Designing a minibinder for a peptidase C39 domain

How does a small protein hold on to a surface that is both oily and acidic? It must cover the nonpolar side chains while leaving the nearby charges and backbone groups either in water or with suitable partners. That was the problem posed by this site on a peptidase C39 domain-containing protein from Gammaproteobacteria.

The target sequence was: MKQYDLVSQEDEWGCGAACVASLLGVTYREAKKLVEDIKGRSVNAKPHGLELHHIALALQAEGVKVIADWDPAVPASEGTIVCIGGESRYKYEHYILKTPNGWMDPWYDLDESNMVAKYRKDYPNGADFLVALIPV

The starting minibinder, 73 residues long, was: SREERRIEFARRQLAAAGDLEILSLTREGDYWVTRVRAEGFLMIFRVPLTHPPPRTLDDVARAISKQVIEPLQ

Modelled complex:
């Protein structure tokens, strides 16, 4: 796996793990283990998914220092993971990764049951910015 | 509402992170800037000067919803 490659999530609540995998250039399975070791339980166990500190600490353990920035106007540099939300499509929140190839989205079409990653040229339409984790 | 969802999200992130410490509250440009250490990583919160300085973690969480409103106007 190369850094910033497409990584499809392999769990319903696995978008954060897929973003970590792409950022580190490792497999989904490898990234899942890293974040689950920090979380202390499966991404599938309640509370589902990953909080910001799970991702941040996993990245820092692998040598990628990040900060959380809550300002939607902050420029997204390469390696930035953004949590997006919304009323409908993203109501359970979703993580995407800024790459040289666009936004790596681990489940590009949430209307489809198949979780397939794709790059978005632009920030997703109708997505509410919640927070950015920015490499420093 | 969008504001309520953002406040709930911010409160969840702050509650989930242990070892929280406000490191600084400074005036930088047109913003109050609060730096919070959380589980060994840094969170940066910027709030327009039109709002009271966020002196507590609860103040910080409420201020996040105002950031969303301000950039959209």

Every structure and effect on binding here is a prediction model's presumably sensible guess, and none was measured.

At the start, the binder's first helix laid F9 against the target's W70, C83, L130 and V131, with arginines reaching the surrounding acids. Its third strand paired with the target's backbone at A68 and W70. In each round, a script made two substitutions in the running best.

Round 1 altered the binder by F to D at position 41 and P to D at position 71. Its predicted grip was greatly loosened. F41, on the third strand, had rested against the target's L52, H53 and A56, while P71, on the fourth, only grazed the target. The variant could not be placed reliably, but exchanging an aromatic ring for a charge on a largely nonpolar patch was a plausible cause.

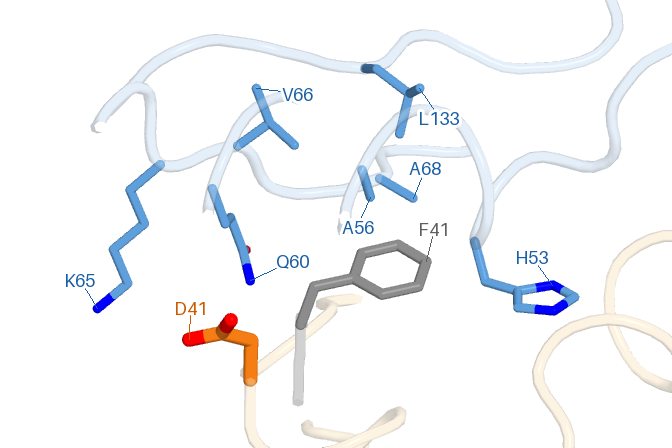
F to D at position 41, laid onto the earlier pose, with the old side chain gray, the new one orange and target residues, including H53, A56 and Q60, blue. Here and below, any dashes link polar atoms that lie close in one sampled model; the text counts only contacts that most of the models share.

For round 2, D to E at position 58 and K to H at position 66, predicted binding was higher. Position 58 lay in the second helix and position 66 in the fourth strand. Neither touched the target consistently before or after, so their contacts did not explain the gain. Both substitutions were carried forward.

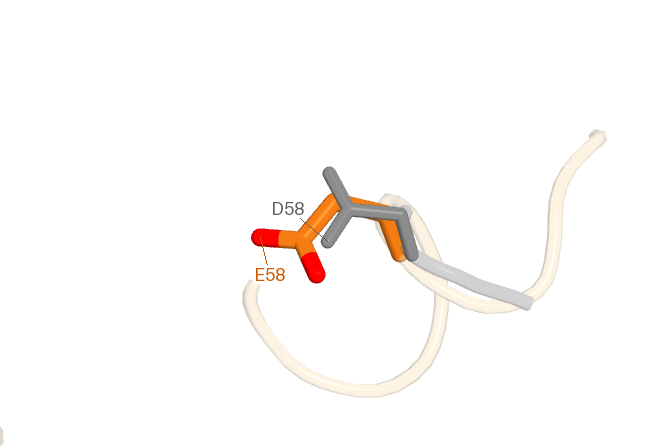
D to E at position 58, with no target residue near enough to draw.

In round 3, the model estimated that E to R at position 3 and A to L at position 10 left binding about the same. Within the first helix, position 3 stayed clear of the target, and leucine met the target's W70 as alanine had. There seemed to be room for more bulk but no evident reward, and the pair was not kept.

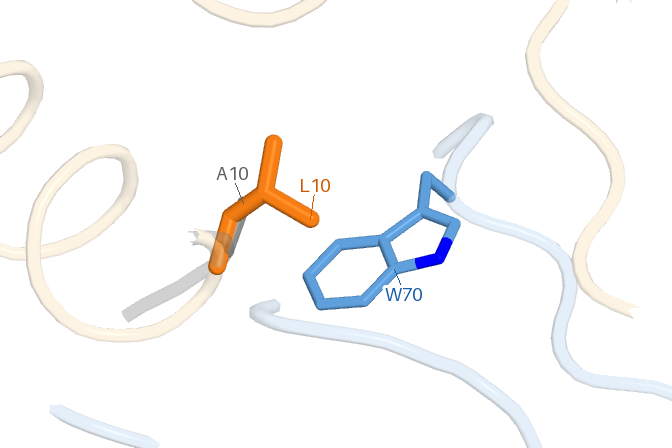
A to L at position 10, beside target W70.

Applied in round 4, M to L at position 43 and H to K at position 66 were predicted to be very detrimental. M43 had lain against the target's A68 and W70, which the shorter, branched leucine scarcely reached, and the binder's I44 lost its backbone hydrogen bond to that tryptophan. Weaker strand pairing may have been responsible, although restoring lysine also undid part of round 2.

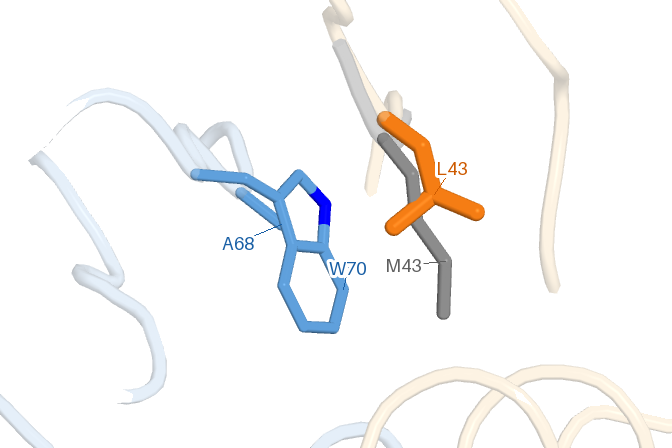
M to L at position 43, with target A68 and W70.

In round 5, the binder bearing R to L at position 5 and E to D at position 39 was expected to engage about as tightly as the running best. Leucine gave up a salt bridge to the target's D128 but still touched its E87, and the shortened loop acid stayed against target H53. That bridge appeared dispensable here. Neither substitution was retained.

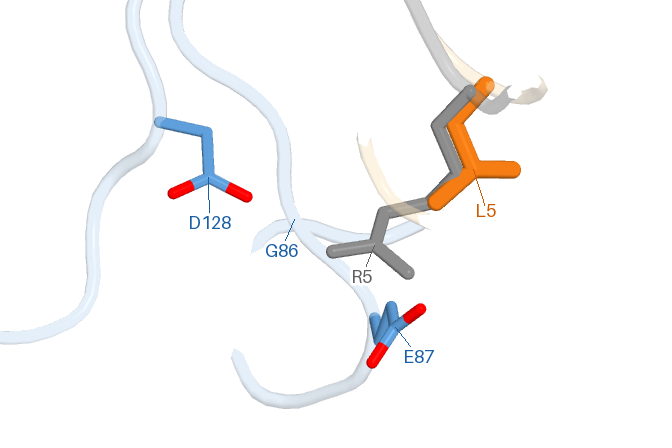
R to L at position 5, with target G86, E87 and D128.

Round 6 brought R to Q at position 2 and Q to N at position 67, and the computed consequence for binding was a loss. Glutamine at position 2 replaced a salt bridge to the target's D128 with a hydrogen bond. The shorter asparagine at position 67 only brushed target P72, where glutamine had packed. Either the lost charge or the lost reach could have mattered.

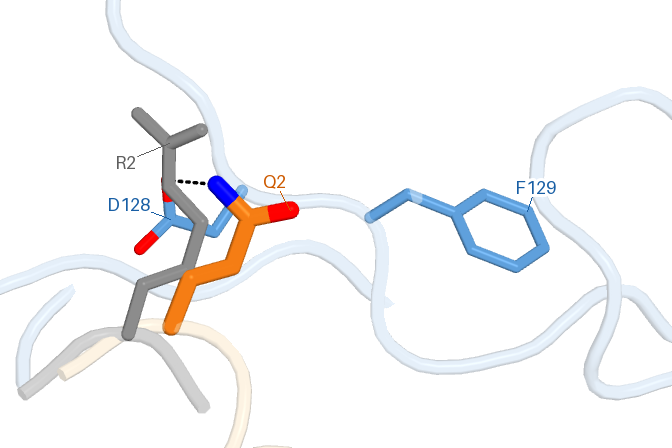
R to Q at position 2, with target D128 and F129.

Round 7 changed E to Q at position 39 and F to Y at position 45. The modelled grip became much weaker. Q39 drew away from the target's H53, while Y45, on the third strand, stayed against target W70 and added a hydrogen bond to it. Such a bond need not repay the cost of taking a hydroxyl out of water, though the two effects could not be separated.

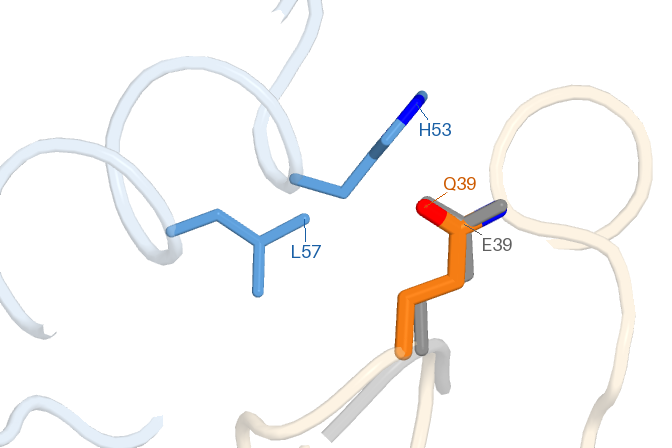
E to Q at position 39, with target H53 and L57.

For round 8, R to L at position 2 and Q to L at position 13, predicted binding was far lower. Q13, in the first helix, had hydrogen-bonded to the target's E51 and the backbone of its L52. Leucine kept the nonpolar contacts but could form neither bond, and position 2 lost its salt bridge to target D128. Nonpolar contact alone seemed a poor replacement for these polar links.

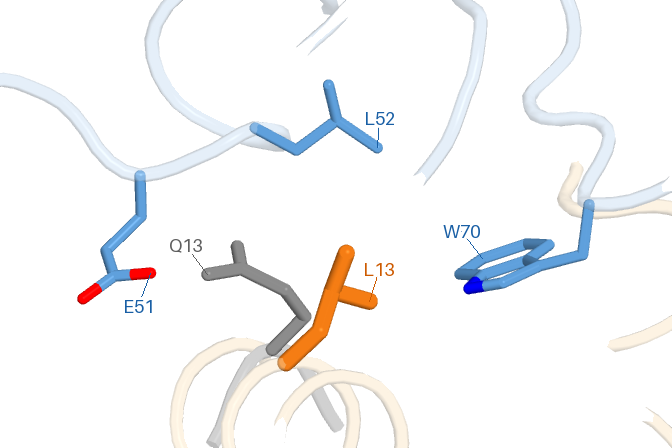
Q to L at position 13, with target E51, L52 and W70.

In round 9, the model estimated that A to F at position 10 and L to M at position 72 made little difference to binding. Position 10 again accommodated a larger group against target W70. In the binder's tail, methionine kept leucine's contacts with the target's W103, Y123 and F129 and added V74, A76 and V82. The wider footprint brought no clear benefit, and the pair was dropped.

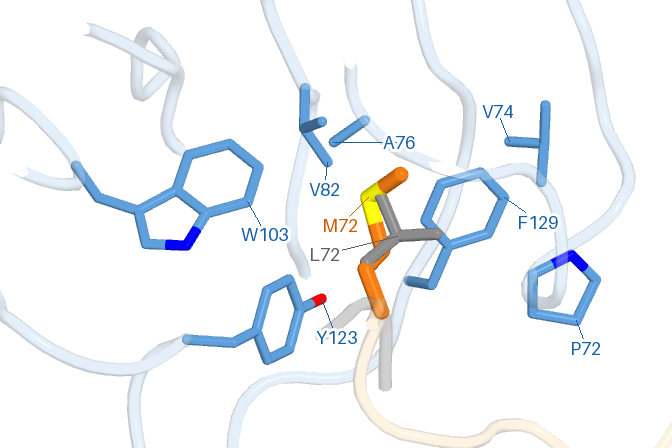
L to M at position 72, with target V74, A76, V82, W103, Y123 and F129.

Applied in round 10, R to P at position 5 and F to Y at position 9 were predicted to harm binding. Proline lost arginine's contacts with the target's G86, E87 and D128 and, lacking a backbone amide hydrogen, may have disturbed the helix. Tyrosine kept the same neighbours as phenylalanine but brought a hydroxyl into mostly nonpolar surroundings, another possible cost.

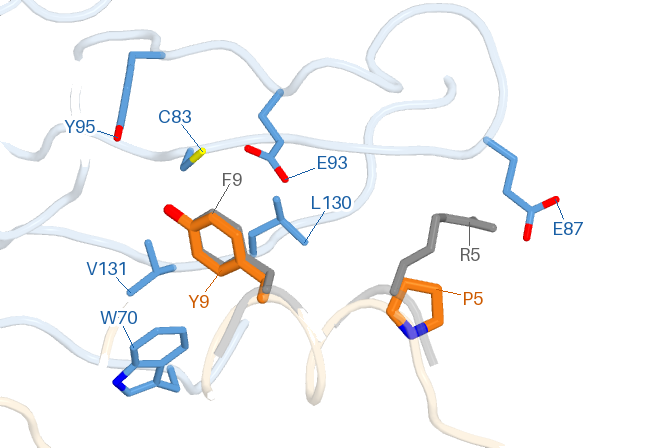
R to P at position 5 and F to Y at position 9, with target W70, C83, E87, E93, L130 and V131.

In round 11, the binder bearing A to L at position 16 and L to W at position 72 was expected to engage less tightly than the running best. Tryptophan gained a hydrogen bond to the backbone of target P72. In the first helix, L16 still touched target E51, but the binder's Q13 stopped packing there, perhaps through crowding. The contacts gave no firm explanation.

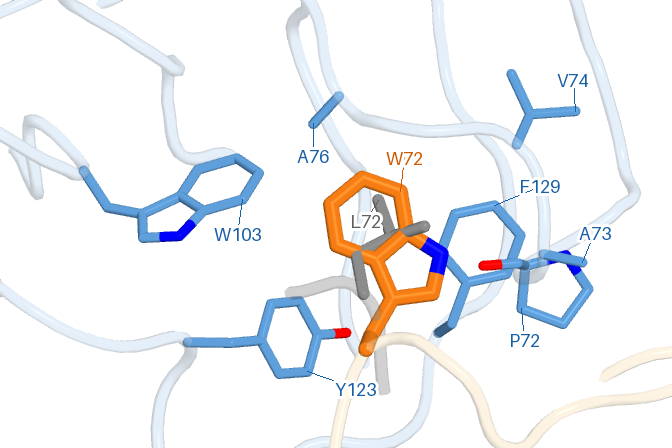
L to W at position 72, with target P72, A76, W103, Y123 and F129.

Round 12 brought R to M at position 6 and I to R at position 44, with a large computed loss of binding. Methionine could not reproduce arginine's hydrogen bonds to the target's backbone at W70 and F129. R44 preserved the strand pairing but left target I67 for a salt bridge with target D69, which the binder's R46 lost. One bridge had apparently just displaced another.

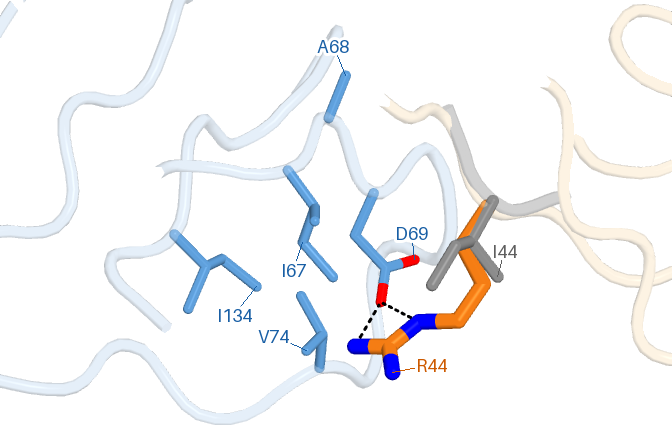
I to R at position 44, with target I67, A68 and D69.

Round 13 altered the binder by G to N at position 40 and Q to M at position 67. Its predicted grip was greatly tightened, and both substitutions were carried forward. In its loop, N40 lost glycine's backbone hydrogen bond to target Q60. Position 67 moved from the target's P72 to nestle against its L52, A68 and W70, pairing backbones with A68.

The pose had shifted, with the fourth strand taking over the third strand's pairing. The binder's S65 now bonded to the backbone of target W70, H66 to target D69, and I69 lay on the target's helix. A flexible, nonpolar methionine plausibly suited this arrangement better than glutamine, but asparagine might also have disfavored the old one. Neither was tested alone.

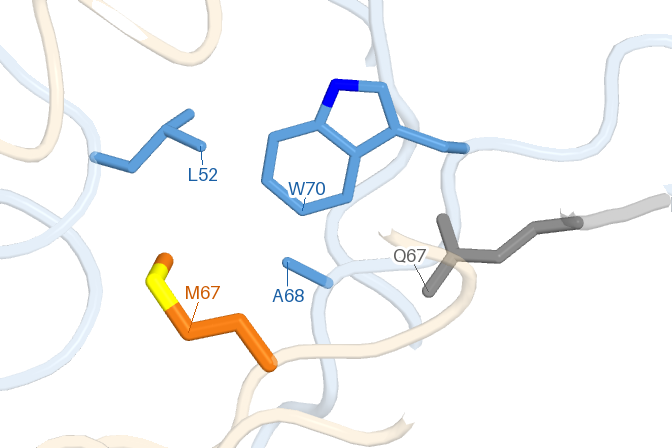
Q to M at position 67, with the old binder laid onto the new pose beside target L52, A68 and W70.

For round 14, F to W at position 41 and I to A at position 69, predicted binding was far below that of the new running best. Tryptophan touched the target's H53 and L57 just as phenylalanine now did. Alanine lost isoleucine's contact with target A56 and its backbone hydrogen bond to target Q60. Thinner coverage of that helix was a likely cause, though the larger ring may have contributed.

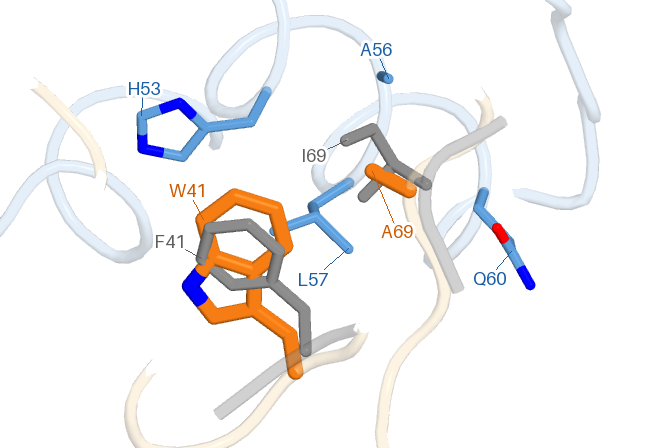
F to W at position 41 and I to A at position 69, with target H53, A56, L57 and Q60.

In round 15, the model estimated that F to Y at position 9 and G to S at position 18 sharply diminished binding. The ring at position 9 lost the target's L52 and met its E93 instead. Position 18 remained off the interface, although its loop may have needed glycine's flexibility. Tyrosine at position 9 had now appeared in two losing pairs, suggesting, without proving, that its hydroxyl was unwelcome.

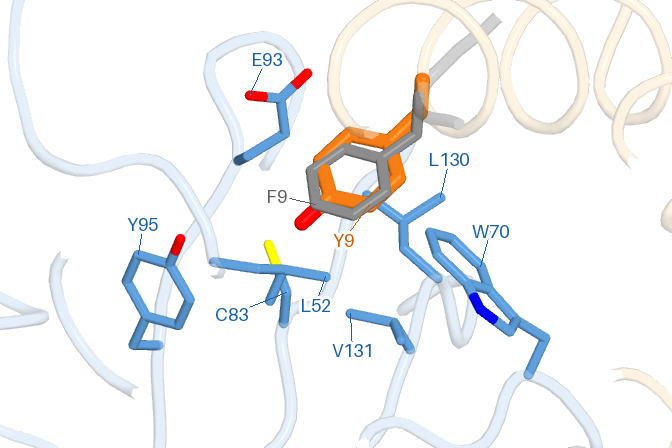
F to Y at position 9, with target L52, C83, E93, L130 and V131.

Applied in round 16, R to K at position 2 and E to S at position 70 were predicted to be roughly neutral for binding. Lysine stayed against target D128 without the salt bridge, so a nearby positive charge may have sufficed. The binder's E70 had only skimmed the target's Q60 and K65, leaving serine little to lose. The running best stayed as it was.

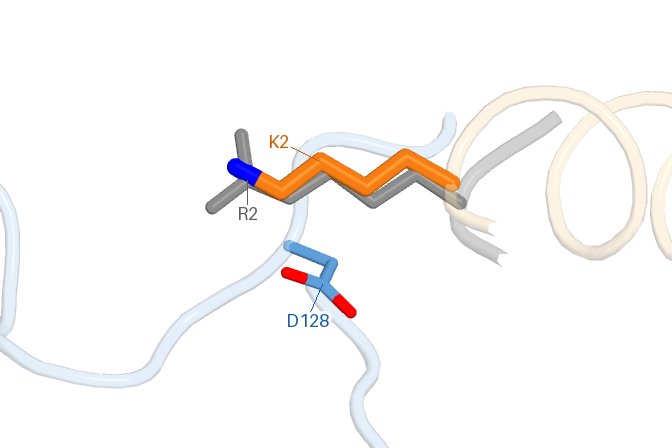
R to K at position 2, beside target D128.

In round 17, the binder bearing F to M at position 9 and Q to R at position 13 was expected to engage far less tightly than the running best. Of phenylalanine's target partners, L52, C83, L130 and V131, methionine kept only L130. Arginine traded glutamine's hydrogen bonds for a salt bridge to target E93. The binder's R2 also left target D128, suggesting that the whole helix sat less well.

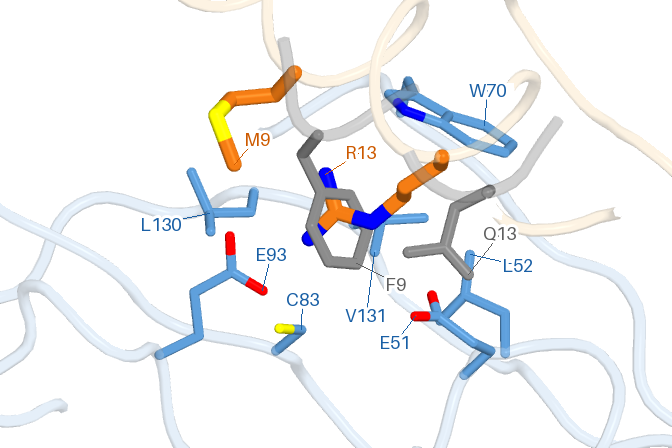
F to M at position 9 and Q to R at position 13, with target E51, L52, C83, E93, L130 and V131.

Round 18 brought A to E at position 10 and Q to Y at position 13, and the computed consequence was a large loss of binding. Glutamate put a charge against target W70, where nonpolar replacements had been tolerated in the earlier pose. Tyrosine hydrogen-bonded to the target's H53 instead of its E51 and L52, and the binder's R2 again lost its bridge. Glutamine's compact amide seemed hard to replace, though it was never changed alone.

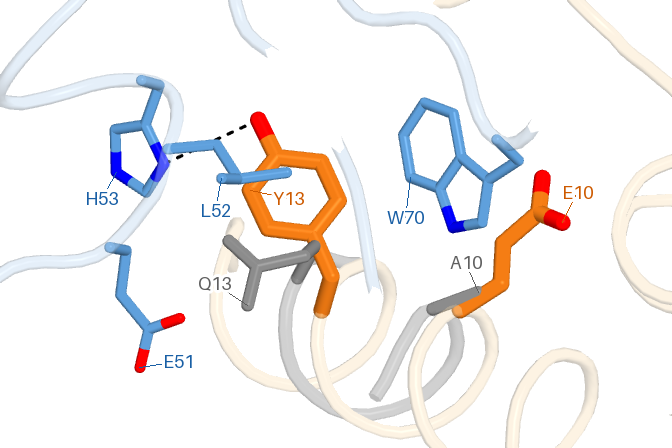
A to E at position 10 and Q to Y at position 13, with target E51, L52, H53 and W70.

Round 19 changed R to K at position 5 and M to W at position 67. The modelled grip became much looser. Lysine kept the salt bridge to the target's E87 but lost its G86 and D128. Tryptophan retained methionine's partners, yet the binder's F9 lost contact with target L52. Since position 5 had tolerated leucine, crowding by the rigid ring was a tempting explanation, but that tolerance belonged to the earlier pose.

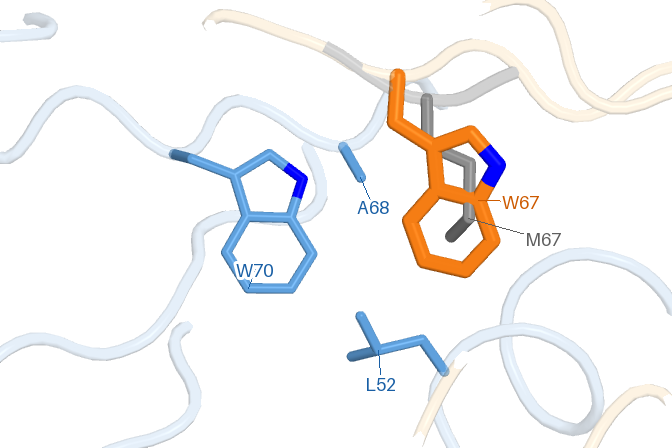
M to W at position 67, with target L52, A68 and W70.

The best design overall came from round 13 and was predicted to bind far better than the start. It carried G to N at position 40, D to E at position 58, K to H at position 66 and Q to M at position 67, and its interface was modelled with confidence.

Its sequence was: SREERRIEFARRQLAAAGDLEILSLTREGDYWVTRVRAENFLMIFRVPLTHPPPRTLEDVARAISHMVIEPLQ

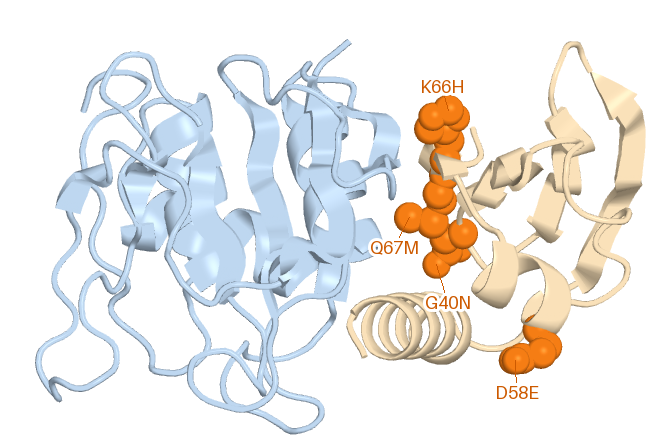
The final complex, with the target pale blue, the binder pale orange and side chains that differ from the start as orange spheres.

What, then, did this target want? Along the binder's first helix, the predictions favored phenylalanine at position 9 against the target's L52, C83, L130 and V131, a nonpolar residue at position 10, and glutamine at position 13 bonding to target E51 and L52. Around these, they favored positive side chains at positions 2, 5 and 12, facing the target's D128, E87, E51 and E93, and arginine at position 6 to reach its backbone.

Beside the helix, they favored a strand paired with the target's A68 and W70, carrying histidine at position 66 toward target D69 and methionine at position 67, with isoleucine at position 69 and phenylalanine at position 41 covering target H53 and L57. Allowing for the fact that substitutions always came in pairs, the predictions argued against acids at positions 10 and 41, proline in the helix, replacing F9 or Q13, shrinking I69, and putting a bulky ring at position 67.